# Designing a nanobody against a ferredoxin subunit

The target is the ferredoxin subunit of a non-heme iron oxygenase from Actinomycetota, possibly one domain of the full protein.

Target sequence: MGADQVERGDVVEVRVDGCQLAIVRTQGDAYFAMDALCTHGRANLAEGFVDGDEIECPKHNGRFNVATGEAVAHPAKVSVRTHPCQVRDGRVEVQL

The site combines strand residues Gly9 to Glu13, Phe49 and Val50 with helical Gln5, Ala46 and Glu47, and loop residues including Glu7, Pro58 and Lys59. The binder is a 116-residue nanobody, numbered sequentially rather than by an antibody scheme.

Starting design: EVQLVESGGGLVQAGGSLGLSCSASGLTVSEKINGWYRQAPGKQREFVARINSFGQTQYADTVKGRFTISRDNAKNTVYLQMNSLKPEDTAVYYCSSRSVGPDPYWGQGTLVTVSS

This is the structural model for those sequences.
């Protein structure tokens, strides 16, 4: 995907090889890739809200660090998998 | 064809209020992530407010407590109520609408000018 296809402070879903990934762009123009399905309730993080270094799950207000995937607030208890991610030639590249 | 049409922009005195509307056709706003963004001359477009399909809202820190995003599903319209306006709120305001994917729709923008 193109790097400008996600707004600063936002998140979008992409599908790569059948995997649903959430691509987060922070206000500081850093990009991160996570599994799109939240670890509880199977909510899609791409409908959630990016706040600083964290993303809030839309259904249960669980929060996760976008760089590490670690659960940082109740009710989330299990981390979300993250994937190495970089921007090259204006495109977001994710290592699965 | 999807269209988003902003309206309600204008000139307002500092401390005043203004309500913006984003009328949608070709999509259903209740099923989307809808947002308001703004761009002042010479600056990058910045996030103002967002409402997801669950009705949850998020605001930029610079507008929190002063602006309210809402929608009327029967009218297929998204609103931004702006209170306690400041000169730094002067910008062209754009509405957006998307599913979870990377392809948002954008309106043409409506100018809001806040005079001191």
């Amino acid at each position: 995907m193109g790097a400008d296809q996600v707004e600063r402070g936002d998140v979008v879903e992409v599908r790569v090889d059948g995997c649903q990934l959430a691509i987060v762009r922070t206000q500081g123009d850093a990009y991160f890739a996570m599994d799109a399905l939240c670890t509880h309730g199977r909510a899609n993080l791409a409908e959630g809200f990016v706040d600083g270094d964290e993303i809030e799950c839309p259904k249960h207000n669980g929060r996760f660090n976008v760089a590490t995937g670690e659960a940082v607030a109740h009710p989330a208890k299990v981390s979300v998998r993250t994937h190495p991610c970089q921007v090259r030639d204006g495109r977001v590249e994710v290592q699965l | 064809e999807v269209q988003l049409v902003e309206s309600g922009g204008g000139l307002v005195q500092a401390g005043g209020s203004l309500g913006l509307s984003c009328s949608a056709s070709g999509l259903t706003v209740s099923e989307k992530i809808n947002g308001w963004y703004r761009q002042a001359p010479g600056k990058q477009r910045e996030f103002v407010a967002r409402i997801n399909s669950f009705g949850q809202t998020q605001y930029a820190d610079t507008v929190k407590g002063r602006f309210t995003i809402s929608r009327d599903n029967a009218k297929n319209t998204v609103y931004l109520q702006m209170n306690s306006l400041k000169p730094e709120d002067t910008a062209v305001y754009y509405c957006s609408s998307r599913s979870v994917g990377p392809d948002p729709y954008w309106g043409q923008g409506t100018l809001v000018t806040v005079s001191s």

All structures and binding effects here come from computation, not measurement. Each round mutates the baseline, the best nanobody so far, and is compared with it.

## Round 1: N52G

Predicted affinity falls with N52G in CDR2. The binder's Asn52 hydrogen-bonds to the backbone of target Glu47 and rests against target Phe49. Glycine, lacking a side chain, loses that bond and only grazes the ring, while binder Phe54 also slips off Glu47. These losses probably explain the result, and the starting design remains the baseline.

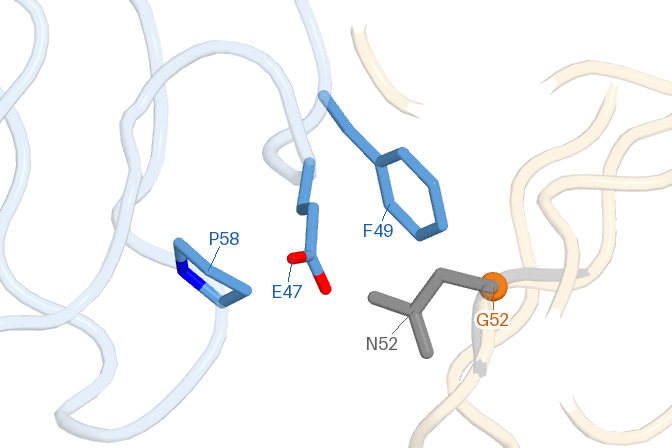
N52G near target Glu47, Phe49 and Pro58, with the old side chain gray, the new residue orange and the target's residues blue. These views use one predicted model apiece and draw its polar contacts as dashes; a bond that most other predictions lack is treated as absent in the text.

## Round 2: R50S + F54Y + T57L + G101R

These mutations, three in CDR2 and one in CDR3, are strongly disfavored by the calculation and are dropped. No reliable pose emerges, so only the old contacts can guide us. The binder's Arg50 forms a salt bridge with target Asp10 and lies against target Phe49. Serine has neither the charge nor the reach for this, making it a suspect, though any of the four could contribute.

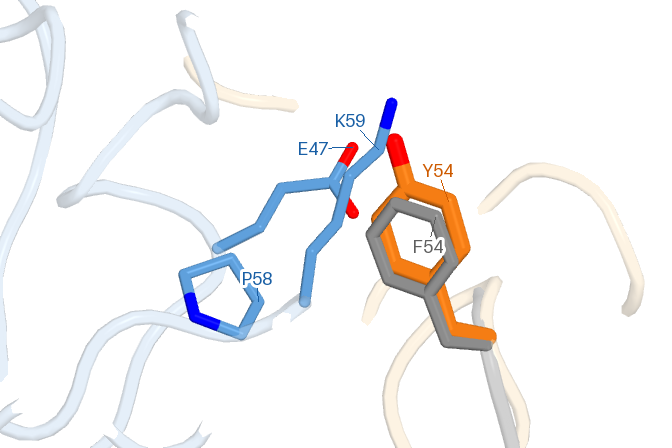
F54Y laid onto the baseline's pose, beside target Glu47, Pro58 and Lys59.

## Round 3: I33V + R50K + F54L + T57A

The modelled interaction gets much weaker with this set, and the binder cannot be placed with confidence. In CDR1, valine shortens the Ile33 that touches target Glu47. Lysine keeps Arg50's charge but lacks its flat, multi-donor guanidinium group, and leucine removes the Phe54 ring from target Pro58 and Lys59. Modest-looking substitutions may add up. None is kept.

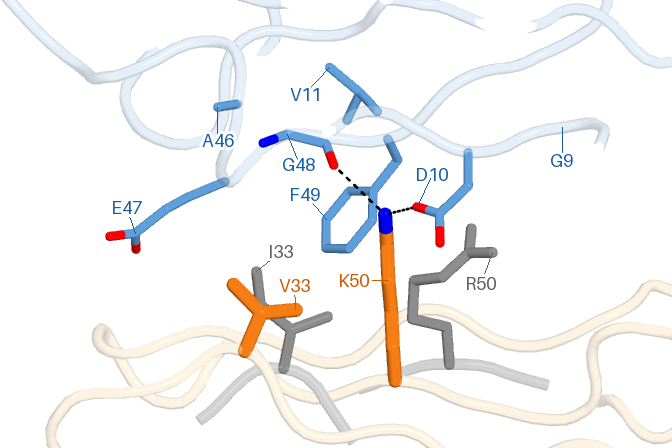
R50K and I33V with target Asp10, Glu47, Phe49 and their neighbors.

## Round 4: Q56N + V100P

This pair lowers predicted affinity and is discarded, with its pose uncertain. In the baseline, Gln56 of CDR2 reaches the backbone of target Pro58, and Val100 of CDR3 makes a backbone hydrogen bond with target Glu13 while packing against Glu13, Ala46 and Glu47. Asparagine may fall short, or proline may constrain the loop poorly.

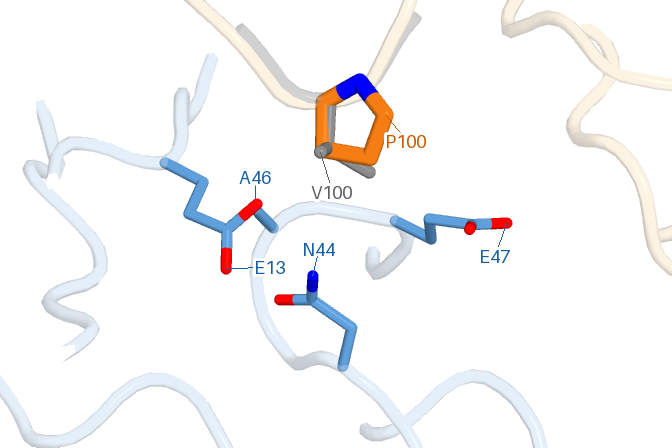
V100P beside target Glu13, Asn44, Ala46 and Glu47.

## Round 5: F54Y + G101Y

The calculation favors these two tyrosines, and they become part of the baseline. Binder Tyr54 preserves phenylalanine's contacts with target Glu47, Pro58 and Lys59, while Tyr101 packs against target Glu13, which glycine only brushed.

Elsewhere, binder Arg50 gains a hydrogen bond to the backbone of target Gly9, and binder Arg98 and Pro102 pick up target Val12 and Val14, respectively. Binder Asp103 loses its bond to target Gln5. Broader packing may explain the gain, but neither tyrosine can be credited separately.

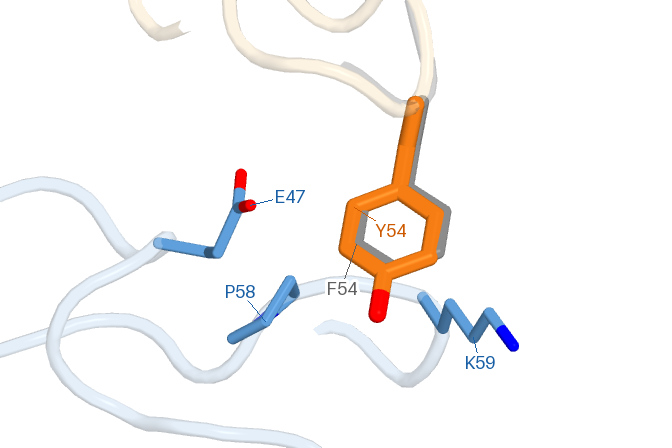
F54Y beside target Glu47, Pro58 and Lys59.

## Round 6: R50H + Y54Q + T57S + R98Y

Predicted affinity drops steeply with this combination, which yields no dependable pose and is set aside. Binder Arg50 and Arg98 both form salt bridges with target Asp10, and Arg98 also bonds to the backbone of target Val11. Mostly neutral histidine and uncharged tyrosine would leave that carboxylate without either partner. Losing the ring at binder position 54 may add to the cost.

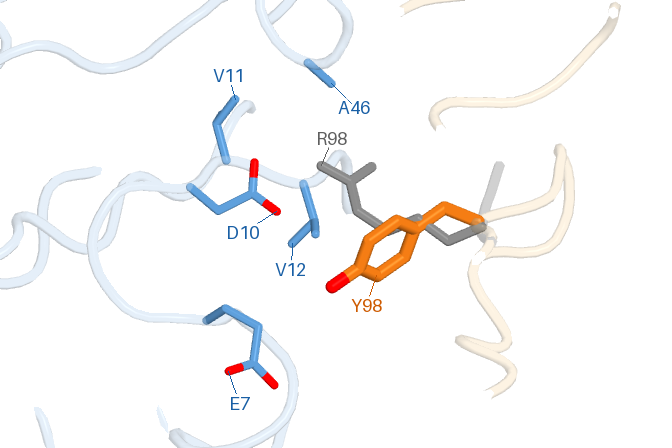
R98Y laid onto the baseline's pose, near target Glu7, Asp10, Val11, Val12 and Ala46.

## Round 7: I33F + N52D + T57V + V100L

With these four mutations the modelled interaction is far weaker, so the baseline stands. There is no trustworthy pose to inspect. Aspartate cannot donate a hydrogen bond as binder Asn52 does, and it brings negative charge close to target Glu47. The larger side chains at binder positions 33 and 100 might also crowd that glutamate.

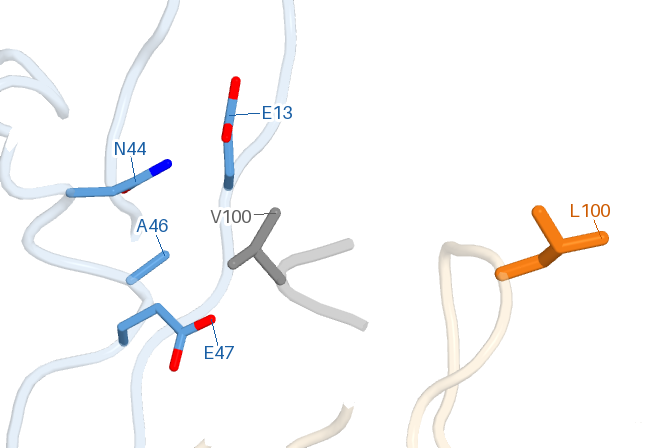
V100L laid onto the baseline's pose, near target Glu13, Asn44, Ala46 and Glu47.

## Round 8: E31R + I33R + S53R + P104A

Predicted affinity rises with this set, and all four mutations are carried forward. Where binder Ile33 simply touched target Glu47, Arg33 forms a salt bridge with target Asp10 and hydrogen-bonds to the backbones of Ala46, Glu47 and Gly48. Arginine suits such a spot because it offers both positive charge and several donors for backbone carbonyls. Binder Arg53 trades serine's side-chain hydrogen bond to target Glu47 for packing against it.

Binder positions 31 and 104 make no lasting contact before or after. Some hydrogen bonds disappear, including that between binder Val100 and target Glu13. Arg33 is the likeliest source of the gain, although this round does not isolate it.

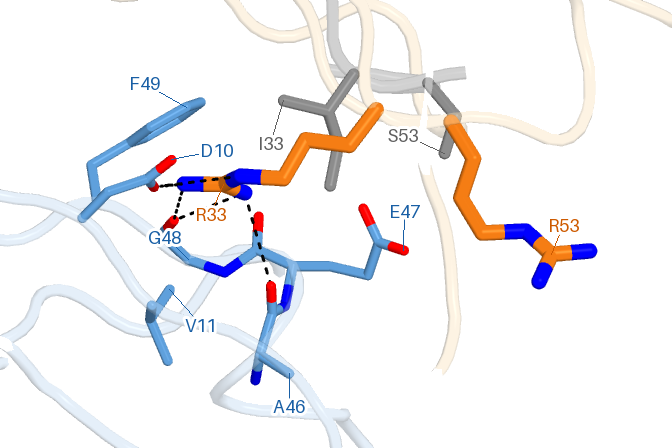
I33R and S53R with target Asp10, Val11 and Ala46 through Phe49.

## Round 9: Y101G

Restoring glycine with Y101G strengthens the modelled interaction and gives a new baseline. By now binder Tyr101 touches target Met1, Gln5 and Val14, hydrogen-bonds to Gln5, and has a backbone bond with Glu13. Glycine gives these up, but binder Val100 regains its own backbone bond to target Glu13 and its packing against Ala46 and Glu47. The small residue apparently lets CDR3 seat better in this background, so a side chain with many contacts need not be an asset.

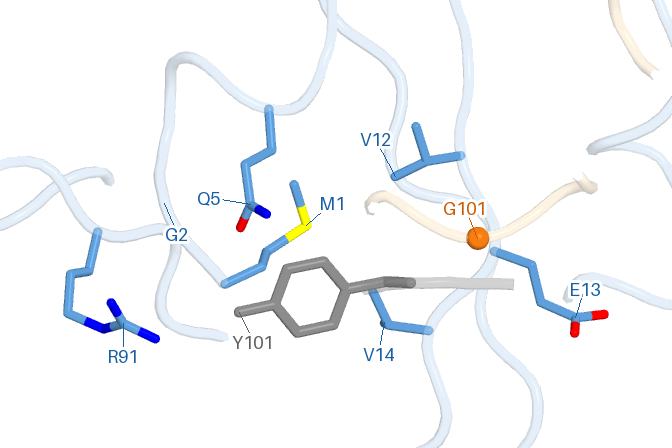
Y101G near target Met1, Gln5, Val12, Glu13 and Val14.

## Round 10: R33P + Q58Y + V100P + G101S

The calculation heavily disfavors this variant, which has no convincing pose and is not retained. Proline at binder position 33 cannot reproduce arginine's salt bridge or hydrogen bonds. Tyrosine replaces the CDR2 Gln58 amide that bonds to the backbone of target Val50, and the other two mutations may stiffen CDR3. Their separate costs are unknown.

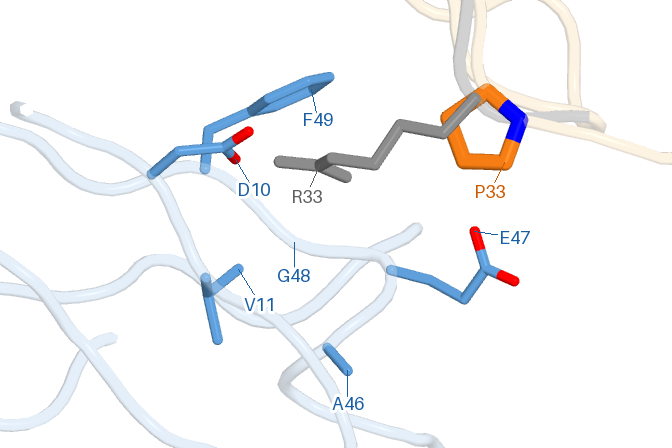
R33P laid onto the baseline's pose, with target Asp10, Val11 and Ala46 through Phe49.

## Round 11: R33P

R33P alone sends predicted affinity sharply down and is rejected. Again the binder's position is uncertain. The mutation removes the side chain linking target Asp10 to the Ala46–Gly48 backbone, but proline could also distort the binder's own backbone, and this round cannot separate the two effects.

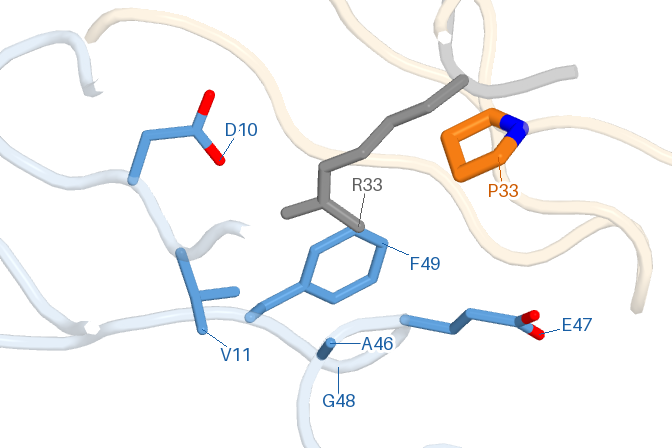
R33P near target Asp10, Val11 and Ala46 through Phe49.

## Round 12: V100P + P102V

The modelled interaction weakens with these CDR3 mutations, leaving the baseline in place. Binder Pro100 keeps the backbone bond to target Glu13 and the contact with Glu47, but no longer packs against Glu13 or Ala46. Binder Val102 adds target Met1 and Val12 to its Gln5 contact, while binder Asp103 loses its bond to Gln5. The new packing seems not to repay the losses.

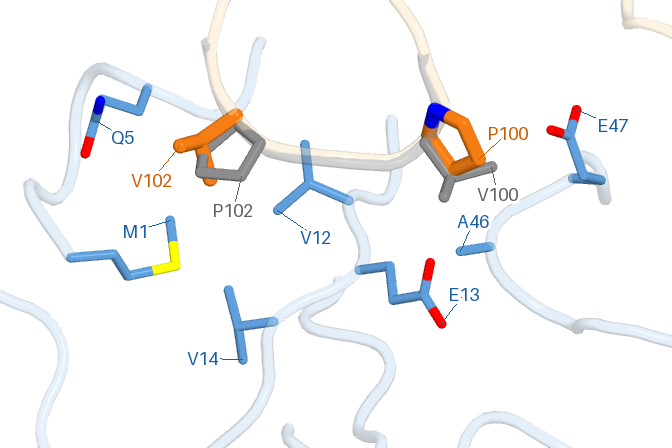
V100P and P102V with target Gln5, Val12, Glu13, Ala46, Glu47 and nearby residues.

## Round 13: N52H + Y54G + G101V + P102A

A large fall in predicted affinity follows these mutations, and none is adopted. Binder His52 still touches target Phe49 but loses the bond to the Glu47 backbone, and Gly54 abandons the tyrosine's whole patch. The two CDR3 positions keep their contacts. Binder Arg50 leaves target Phe49 and takes over the salt bridge to target Glu7 from framework Arg45, suggesting that the interface shifts when CDR2 loses its hold.

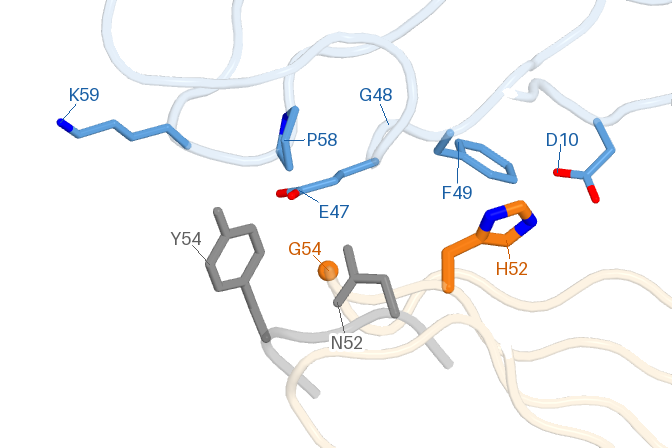
N52H and Y54G with target Asp10, Glu47, Gly48, Phe49, Pro58 and Lys59.

## Round 14: Q58E

Q58E is strongly disfavored by the calculation, so glutamine stays. Binder Glu58 has nearly the same shape and still lies against target Phe49, but the hydrogen bond to the backbone of target Val50 is gone. Glutamine's amide can donate to a carbonyl, whereas a carboxylate cannot. The added negative charge may also be unwelcome on this acidic target.

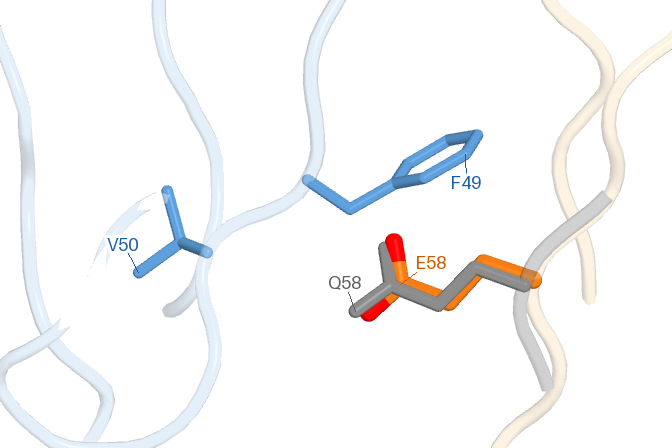
Q58E beside target Phe49 and Val50.

## Round 15: R33V

The modelled interaction becomes much weaker with R33V, which is not kept. Binder Val33 makes no steady contact, forfeiting the bridge to target Asp10 and the bonds to the Ala46–Gly48 backbone, and binder Tyr54 comes off target Glu47. Valine lacks proline's backbone restrictions, so this result suggests that the arginine side chain itself matters.

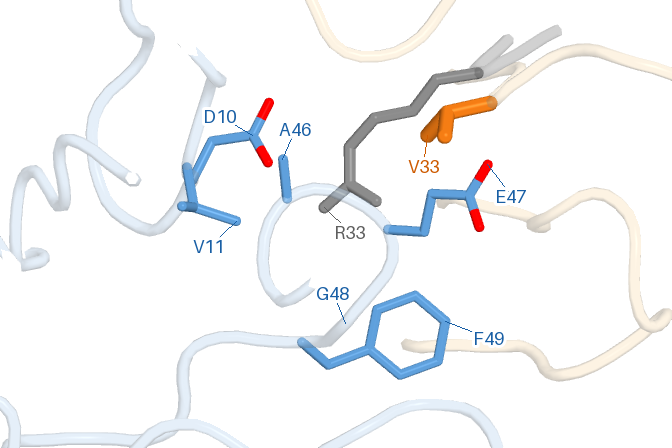
R33V near target Asp10, Val11 and Ala46 through Phe49.

## Round 16: R33P + G101T

Predicted affinity is far lower for this pair, and the baseline is unchanged. No pose is well defined. Removing binder Arg33 from target Asp10 with proline was already very costly alone, so we learn little about threonine at 101 except that it offers no rescue.

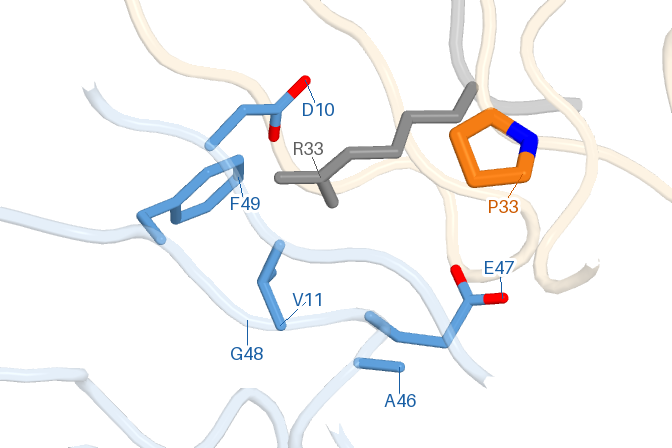
R33P with target Asp10, Val11 and Ala46 through Phe49.

## Round 17: R33S + N52G + R53T + V100P

This set is disfavored by a wide margin in the calculation and is dropped. Binder Ser33 no longer engages the target, and Gly52 again loses the bond to the target's Glu47 backbone. Binder Thr53 makes only a hydrogen bond to Glu47, where the baseline's Arg53 has a salt bridge, and binder Pro100 loses target Ala46. Stripping several contacts from this one short stretch plausibly explains the result.

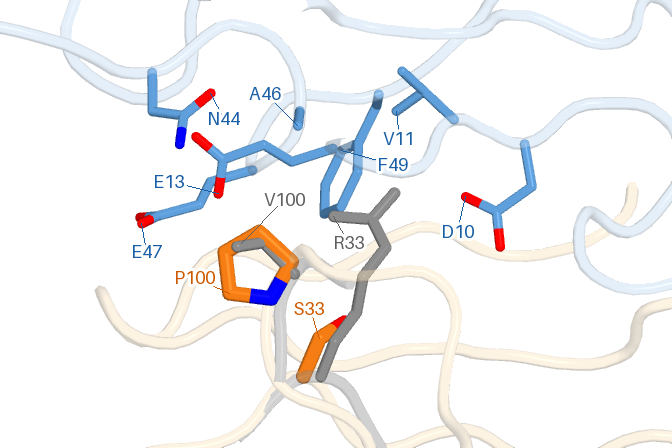
V100P and R33S with target Asp10, Glu13, Ala46, Glu47 and nearby residues.

## Round 18: Q58N + V100P

Together these mutations greatly weaken the modelled interaction, and neither is retained. Binder Asn58 touches target Phe49 but misses the Val50 backbone, presumably because its amide sits one carbon short. Binder Pro100 again loses packing against target Glu13 and Ala46. The parallel with Q58E suggests that position 58 needs both a donor and enough reach, though proline may share the cost.

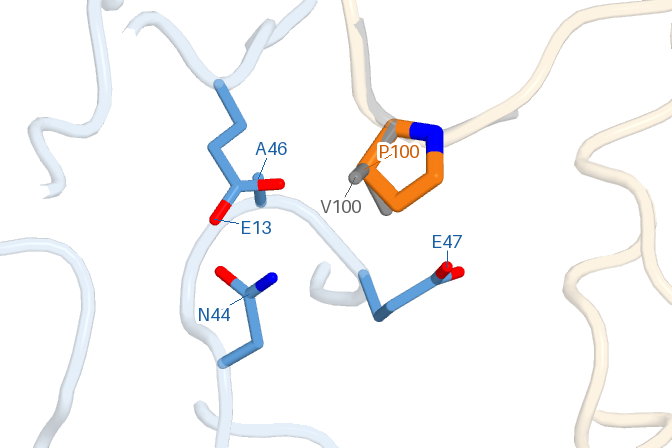
V100P near target Glu13, Asn44, Ala46 and Glu47.

## Round 19: R33P + Q56N + Q58D + V100P

Predicted affinity falls a long way with this combination, which gives no credible pose and is discarded. It includes R33P, damaging by itself. Both binder glutamines that touch target Phe49 are also shortened, and Asp58 has no side-chain donor for the backbone of target Val50.

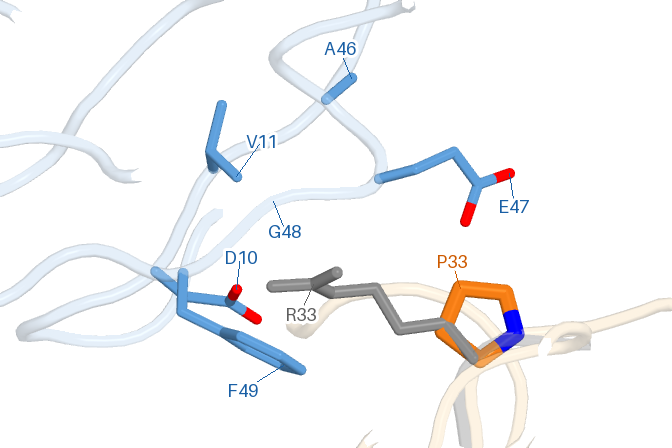
R33P laid onto the baseline's pose, near target Asp10, Val11 and Ala46 through Phe49.

## The final design

The best design is the baseline from round 9, carrying E31R + I33R + S53R + F54Y + P104A relative to the start. The calculation favors it greatly over the starting nanobody and models its interface with confidence.

Final sequence: EVQLVESGGGLVQAGGSLGLSCSASGLTVSRKRNGWYRQAPGKQREFVARINRYGQTQYADTVKGRFTISRDNAKNTVYLQMNSLKPEDTAVYYCSSRSVGPDAYWGQGTLVTVSS

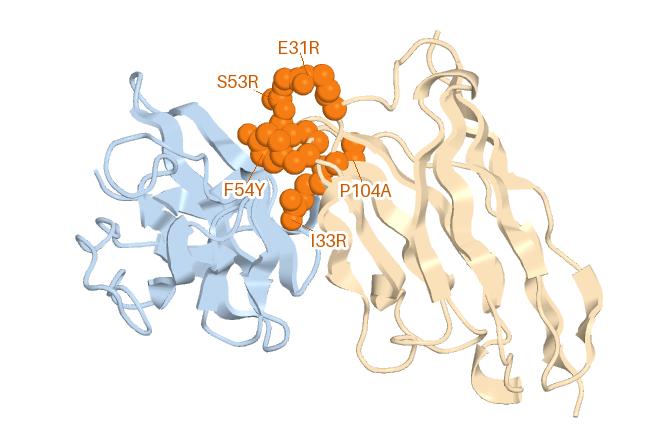
The final complex, with the target pale blue, the binder pale orange and side chains that differ from the start as orange spheres.

## What this target wants from a binder

The predictions favor positive charge and hydrogen-bond donors facing target Asp10 and Glu47. Binder Arg33, Arg50 and Arg98 all pair with Asp10, and Arg53 with Glu47. Single mutations support Arg33 directly, whereas the others were changed only in combinations.

They also favor amides that reach the target's backbone, with binder Asn52 bonding to Glu47 and Gln58 to Val50, both resting on target Phe49. The favored designs all keep an aromatic ring at binder position 54, against target Pro58 and Lys59, although tyrosine was never compared with phenylalanine alone. In CDR3, the preferred arrangement is Val100 against target Glu13, Ala46 and Glu47, followed by a small Gly101. Framework Tyr37, Arg45 and Trp106 contact target Glu7 but were never varied.

The calculations argue against losing Arg33, removing the Asn52 amide, and making binder position 58 acidic or probably shorter. Proline at binder position 100 appears only in disfavored variants, though never on its own.